Swapping side chains on a minibinder for a GFA family protein

The site on this gammaproteobacterial GFA family protein poses an awkward chemical problem: it is mostly loops, mixing exposed backbone and cysteines with polar and charged side chains. A binder must cover it without stranding groups that would otherwise bond to water. No experimental measurements are used; all structures and binding effects are computational predictions.

Target: MATSLVATCTCGGFRFESEREPIFQLTCHCLHCRQVSQAPSTNFAFFKLAESEVKGKTVVHSFTTDSGTKTIRETCATCGEMLLDRTEGFPQIIGVVADRIQPPYEFQARCHVWVASKCNEVAVPEGVKMFAGNMH

Starting binder, the first running best: LTPEEFFELVKREAAKLAKKSSPSFKLFISNLRRFAKAMEKAKITYSEEFVREAIREALKAAKKKAKNGEDGFIYWSSTALRKLREEFRRQLQ

Predicted starting complex, target first:
Amino acid sequence: MATSLVATCTCGGFRFESEREPIFQLTCHCLHCRQVSQAPSTNFAFFKLAESEVKGKTVVHSFTTDSGTKTIRETCATCGEMLLDRTEGFPQIIGVVADRIQPPYEFQARCHVWVASKCNEVAVPEGVKMFAGNMH
Amino acid sequence: LTPEEFFELVKREAAKLAKKSSPSFKLFISNLRRFAKAMEKAKITYSEEFVREAIREALKAAKKKAKNGEDGFIYWSSTALRKLREEFRRQLQ
């Protein structure tokens, strides 16, 4: 129904749009996300890149997991707010910080990942799948 | 406060909570500098009272939530940035 989902950073220097709903949604607790987002956890909605449009300059922050997978988080080049997640091996998929997606969109995590590094005070809702590392 | 005065105030307070050598601190300062430049471009300023209140509320939240120093800085920075970003958006409207 909502055929266009929109996300922007606080300053408006970055804009994401998608023609379709996200293909999945998760909450990430990994240490790199916590550093780059400056938050205890990060909610991500993942979209097909082919159905998406991204405008604005970003700064790249890369990290290689213990398994050798390279992940990339991008922050707005103007205001520094984290907005994007890209994972090596999945170039056709782009992750967007779900908290910045405009209403009526409502985020619901399908799972929580990297809970081995979760802040103790962050609760995971009952009934939601948890993975110590990446989902599988 | 001018954007530069804002930056220096918040940087000074962050330095009380994290080692300057830590990756989290360095990334926070880099992002805060960008935030201050975005304020300058948008002609947004904050009163000193607002900034100090945001910092104080963030510290209160961090002390309530955190079990260790790294978690404390994350909670502090998250809460502070949320308040600062809300005000940024409010002034843009």

Swapped residues always belong to the binder, and the residues they touch belong to the target.

1. Q: Binder Y75 rests on target P40 and C119, while S77 grazes Q38. True or false: Y75→Q with S77→A weakens predicted binding. A: True, greatly. No reliable bound arrangement emerges. Losing an aromatic ring against proline may be costly, though the swaps cannot be separated.

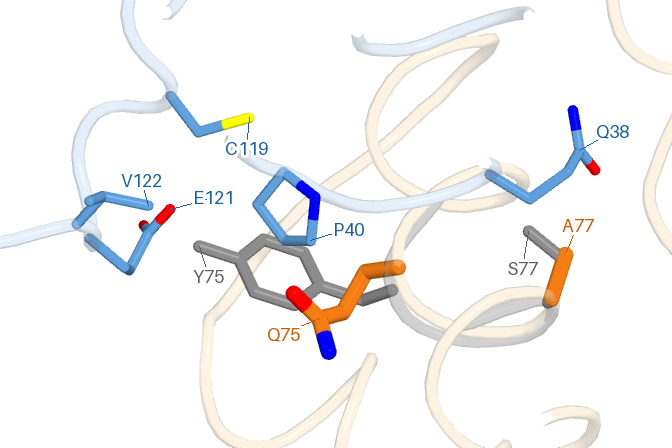
Y75→Q and S77→A laid onto the earlier pose near target Q38, P40 and C119, with old side chains gray, new ones orange and target residues blue. Dashes in these pictures mark polar contacts in a single prediction; the description keeps to bonds found in a majority of the models.

2. Q: Binder L81 leans on target Q38, which S77 only brushes. May I ask whether S77→Y with L81→Y is bad news for predicted binding? A: Yes, very bad news. The binder's placement becomes uncertain, perhaps because two bulky rings crowd Q38.

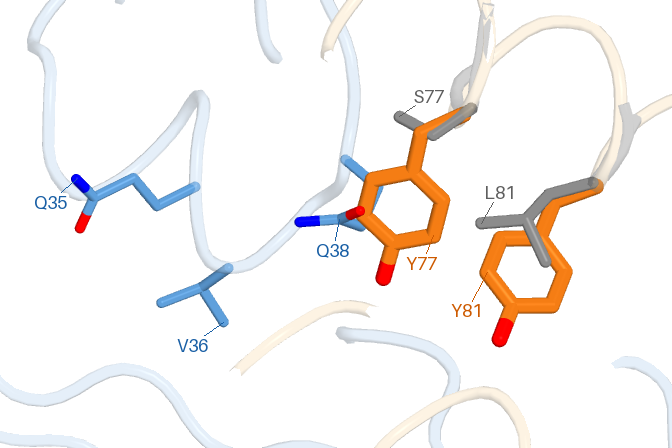
S77→Y and L81→Y overlaid on the earlier pose beside target Q35, V36 and Q38.

3. Q: Binder D71 pairs with target R34 and touches C119; R85 lies against T10 and forms a salt bridge with E81. Which direction does predicted affinity move with D71→E and R85→N? A: Steeply downward, with no dependable complex. Glutamate keeps the charge but lengthens the reach, while asparagine loses both length and charge; either could matter.

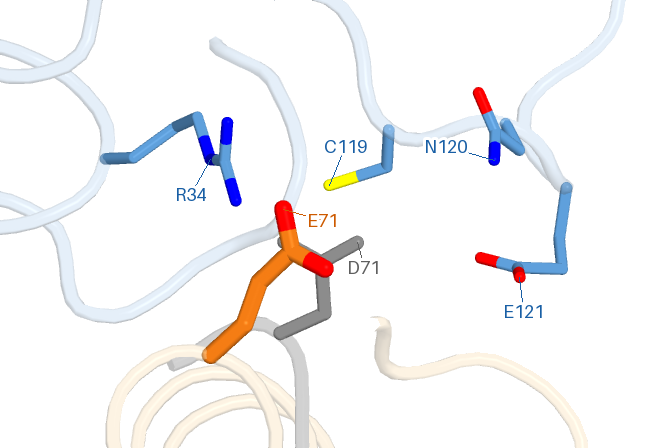
D71→E with target R34, C119, N120 and E121.

4. Q: Binder R34 hydrogen-bonds to the target's A77 backbone and covers C79 and G80; L92 skims T10. Would the R34→E, L92→A variant be expected to bind weaker than the running best, or stronger? A: Much weaker, most likely. It finds no settled position. Glutamate cannot donate a hydrogen bond to a backbone carbonyl, which may contribute.

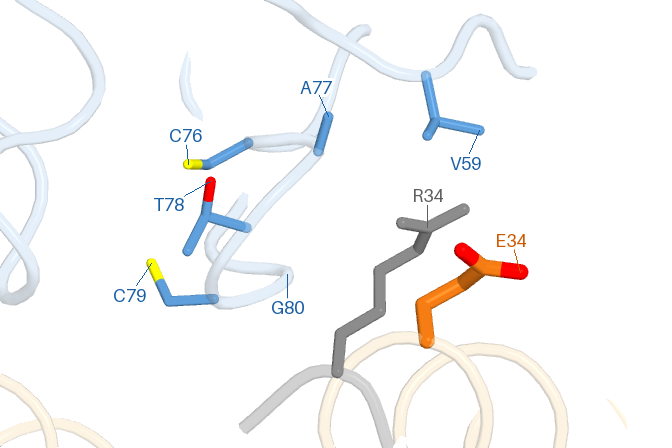
R34→E beside target A77, T78, C79 and G80.

5. Q: Binder F28 contacts target Q38, K65 contacts E121, and A42 has no steady partner. True or false: F28→R, A42→R and K65→R together weaken predicted binding. A: True, by a wide margin. The docking becomes unreliable, and the contacts do not reveal which arginine is responsible.

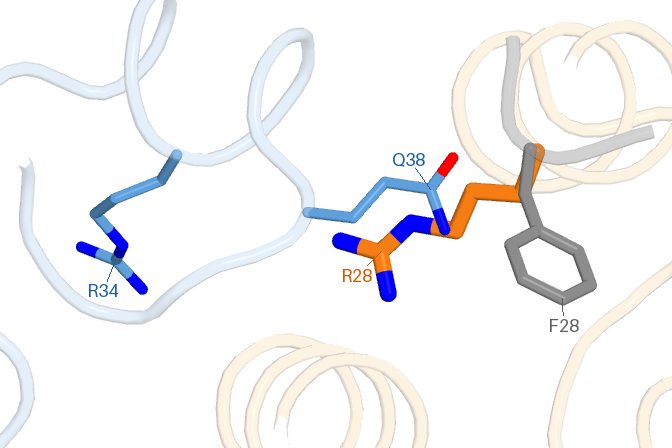
F28→R near target R34 and Q38.

6. Q: Binder I74 sits on target A39 and P40, and L81 on Q38. If you don't mind, is I74→L with L81→Y bad news for modelled binding? A: Yes, seriously so, and no clear binding mode remains. Both variants carrying L81→Y fare badly, making it suspect, but it never appears alone.

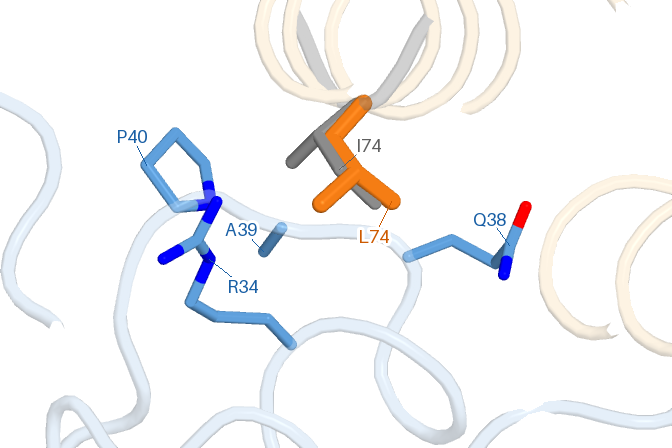
I74→L superimposed on the earlier pose, with target R34, Q38, A39 and P40.

7. Q: Binder F28 meets target Q38, and L92 hardly reaches T10. Which way does predicted affinity move with F28→E and L92→R? A: Sharply downward, leaving no trustworthy placement. Each swap turns a nonpolar side chain into a charged one, and either might be costly to bury.

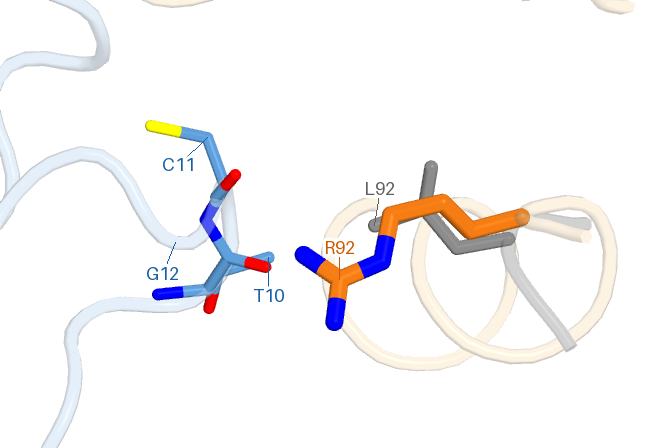
L92→R laid onto the earlier pose by target T10, C11 and G12.

8. Q: Binder K65 touches target E121, while R85 contacts T10 and pairs with E81. Would the K65→R, R85→M variant be predicted to bind weaker or stronger? A: Far weaker, with no convincing complex. Methionine is long but lacks arginine's charge and hydrogen-bond donors. However, K65→R also features in variant 5, so blame is uncertain.

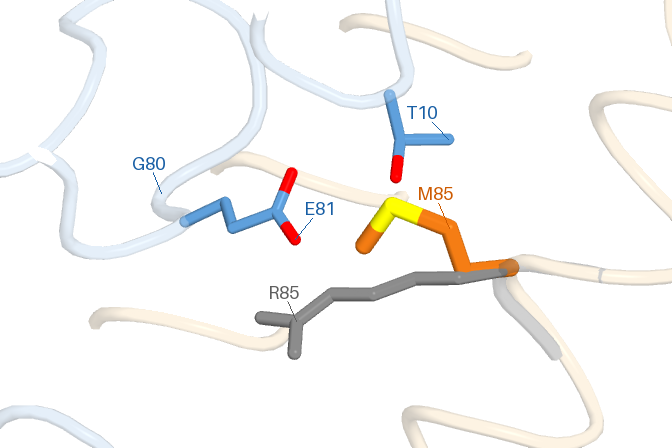
R85→M overlaid on the earlier pose near target T10, G80 and E81.

9. Q: Binder L27 lies on target Q35 and V36, R34 bonds to the A77 backbone, and L92 grazes T10. True or false: L27→F, R34→A and L92→T lower predicted affinity. A: True, severely. The binder has no well-defined seat. Alanine cannot supply the side-chain hydrogen bond to A77, though the other swaps may contribute.

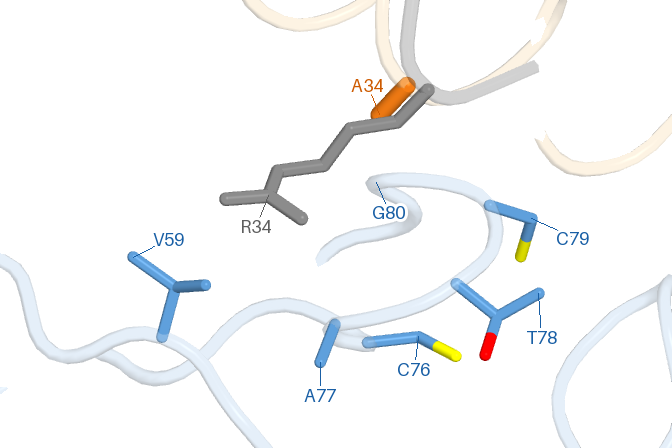
R34→A facing target A77, T78, C79 and G80.

10. Q: Binder E70 only brushes target R34, as L92 does T10. May I ask whether E70→D with L92→R is bad news for predicted binding? A: No, it's good news, and both swaps enter the running best. R92 hydrogen-bonds to the backbone of target T10 and C11, D70 has no steady partner, and binder K67 loses its salt bridge with target E121. The new bonds plausibly help, which casts suspicion on F28→E in variant 7.

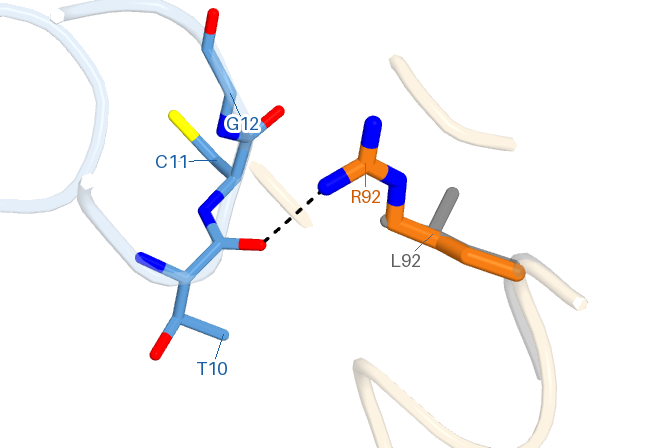
L92→R alongside target T10, C11 and G12.

11. Q: Binder S24 skims target Q35 and Q38, and K65 rests on E121. Which direction does predicted affinity move with S24→N and K65→A? A: Upward, and both are kept. Neither new side chain makes much contact. Elsewhere, binder N31 gains a hydrogen bond to target Q38, K64 reaches E121 and I74 reaches R34, while L27 leaves V36. The benefit may come indirectly, from the interface resettling.

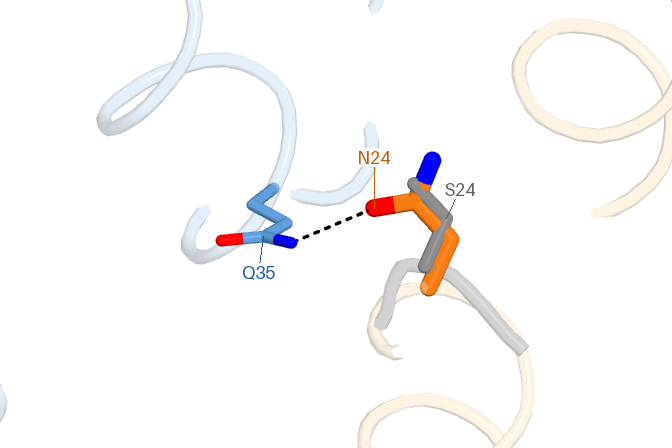
S24→N next to target Q35.

12. Q: Binder N24 grazes target Q35 and Q38, and F28 leans on Q38. Would the N24→Q, F28→Q variant be predicted to bind weaker or stronger? A: Probably neither, so the running best stands. Q24 settles on target Q35, Q28 hydrogen-bonds to Q38, and binder K64 gains a salt bridge with E121. These polar gains may merely offset the lost ring.

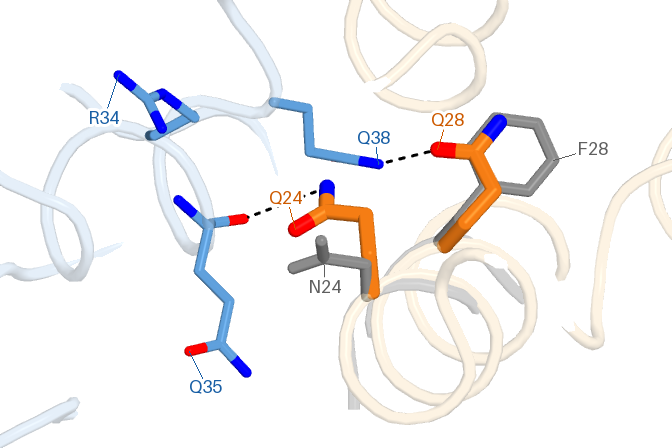
N24→Q and F28→Q with target R34, Q35 and Q38.

13. Q: Binder I74 now touches target R34, Q38 and A39; R85 still contacts T10 and pairs with E81. True or false: I74→M with R85→F weakens predicted binding. A: True, considerably. M74 trades Q38 for P40 and C119, and F85 keeps both neighbours without the salt bridge. Binder N31 loses its bond to target Q38, and Y75 leaves E121. A nonpolar ring probably suits acidic E81 poorly, but methionine may share the blame.

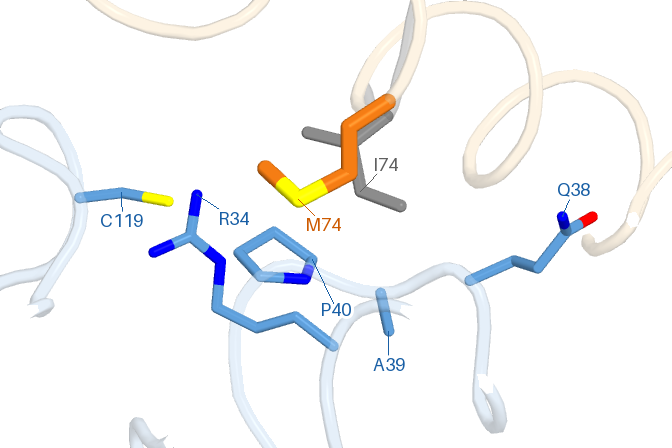
I74→M among target R34, Q38, A39, P40 and C119.

14. Q: Binder N31 hydrogen-bonds to target Q38, I74 touches R34, Q38 and A39, and Y75 covers P40, C119 and E121. Might I ask whether N31→Q, I74→F and Y75→F are bad news for predicted binding? A: No, good news; all three join the running best. Q31 lies against Q38 and bonds to the G80 backbone, F74 adds P40, and F75 keeps tyrosine's partners. Binder S78 bonds to the target's Q38 backbone, and K64 and A65 engage E121, although F28 leaves Q38 and R92 loses its C11 bond. Broader ring coverage and glutamine's reach may both help.

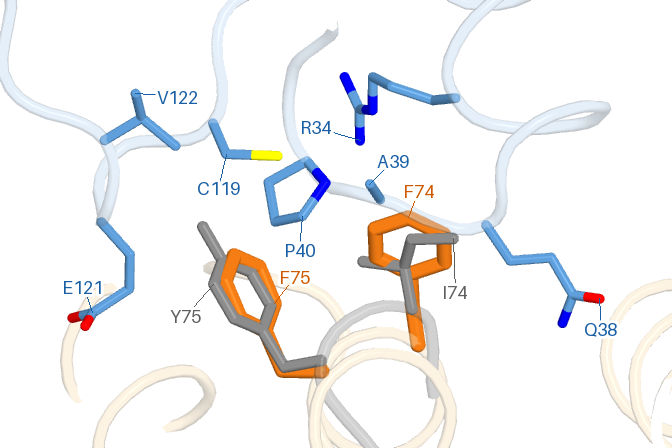
I74→F and Y75→F against target R34, Q38, A39, P40, C119 and E121.

15. Q: Binder Q31 touches target Q38 and bonds to the G80 backbone; I44 has no lasting contact. Which way does predicted affinity move with Q31→F and I44→L? A: Essentially nowhere, and neither is kept. F31 covers V36, Q38 and G80, while L44 stays clear. Binder A38 gains target T78, and R85 loses its salt bridge. Extra packing may compensate for the missing polar bonds.

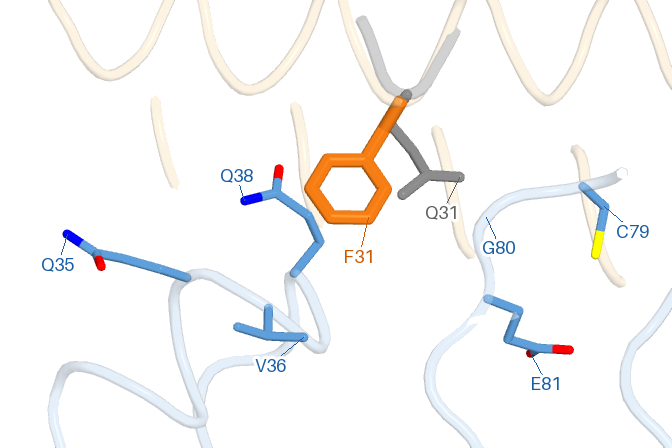
Q31→F near target V36, Q38 and G80.

16. Q: Binder F74 spans target R34, Q38, A39 and P40, and F88 covers T10 and C11. Would the F74→H, F88→R variant be expected to bind weaker or stronger? A: Much weaker, most likely, with no credible bound position. Both swaps put polar groups where nonpolar rings sat, probably making burial harder.

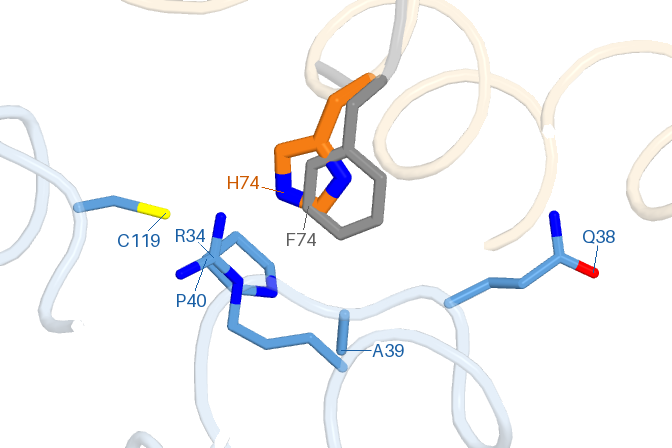
F74→H superimposed on the earlier pose by target R34, Q38, A39 and P40.

17. Q: Binder R34 bonds to the target's A77 backbone and touches C79; F88 rests on T10 and C11. True or false: R34→Q with F88→V weakens predicted binding. A: False; it barely shifts, and the running best stays. Q34 bonds to the C76 and A77 backbone and contacts T78, C79 and G80, while V88 keeps only T10. Binder Q31 shifts from target G80 to V36, R85 loses its salt bridge, and R92 its T10 bond. Position 34 seems to need a hydrogen-bond donor more than a charge.

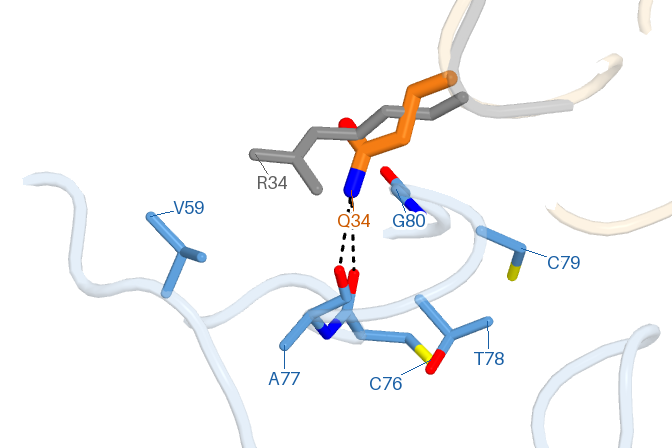
R34→Q beside target C76, A77, T78, C79 and G80.

The best design overall is variant 14, carrying S24→N, N31→Q, K65→A, E70→D, I74→F, Y75→F and L92→R. It is predicted to bind far better than the start, with a confidently modelled interface.

Final binder: LTPEEFFELVKREAAKLAKKSSPNFKLFISQLRRFAKAMEKAKITYSEEFVREAIREALKAAKKAAKNGDDGFFFWSSTALRKLREEFRRQRQ

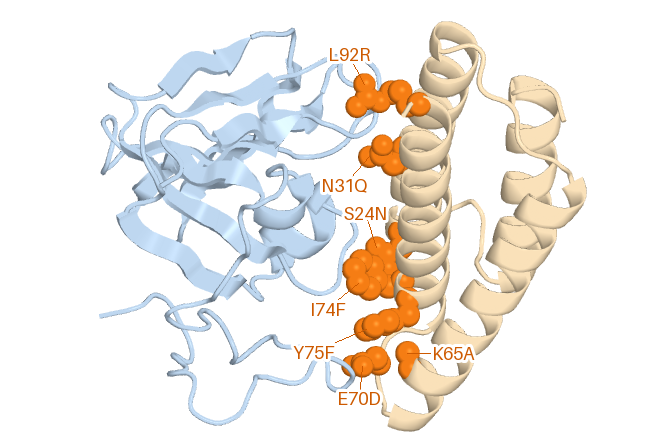
The final complex, with the target pale blue, the binder pale orange and side chains differing from the start as orange spheres.

What does this target want? The predictions favor phenylalanines at binder 74 and 75 over the patch around target P40, leucine at 81 against Q38, and a nonpolar residue at 88 against T10. Around these they favor hydrogen bonds to exposed target backbone: binder Q31 to G80, arginine or glutamine at 34 to A77, S78 to Q38, and R92 to T10. Binder K64, N68 and D70 engage the target's C119 to E121 loop in the final model. Arginine is favored at binder 85, beside target E81, since every replacement accompanies a large predicted loss, although its salt bridge can lapse without a net penalty.

The predictions disfavor variants with a charge at binder 28, glutamate or alanine at 34, arginine at 65 or 88, leucine, methionine or histidine at 74, glutamine at 75, or tyrosine at 81. Every swap comes with others, so these preferences remain inferences.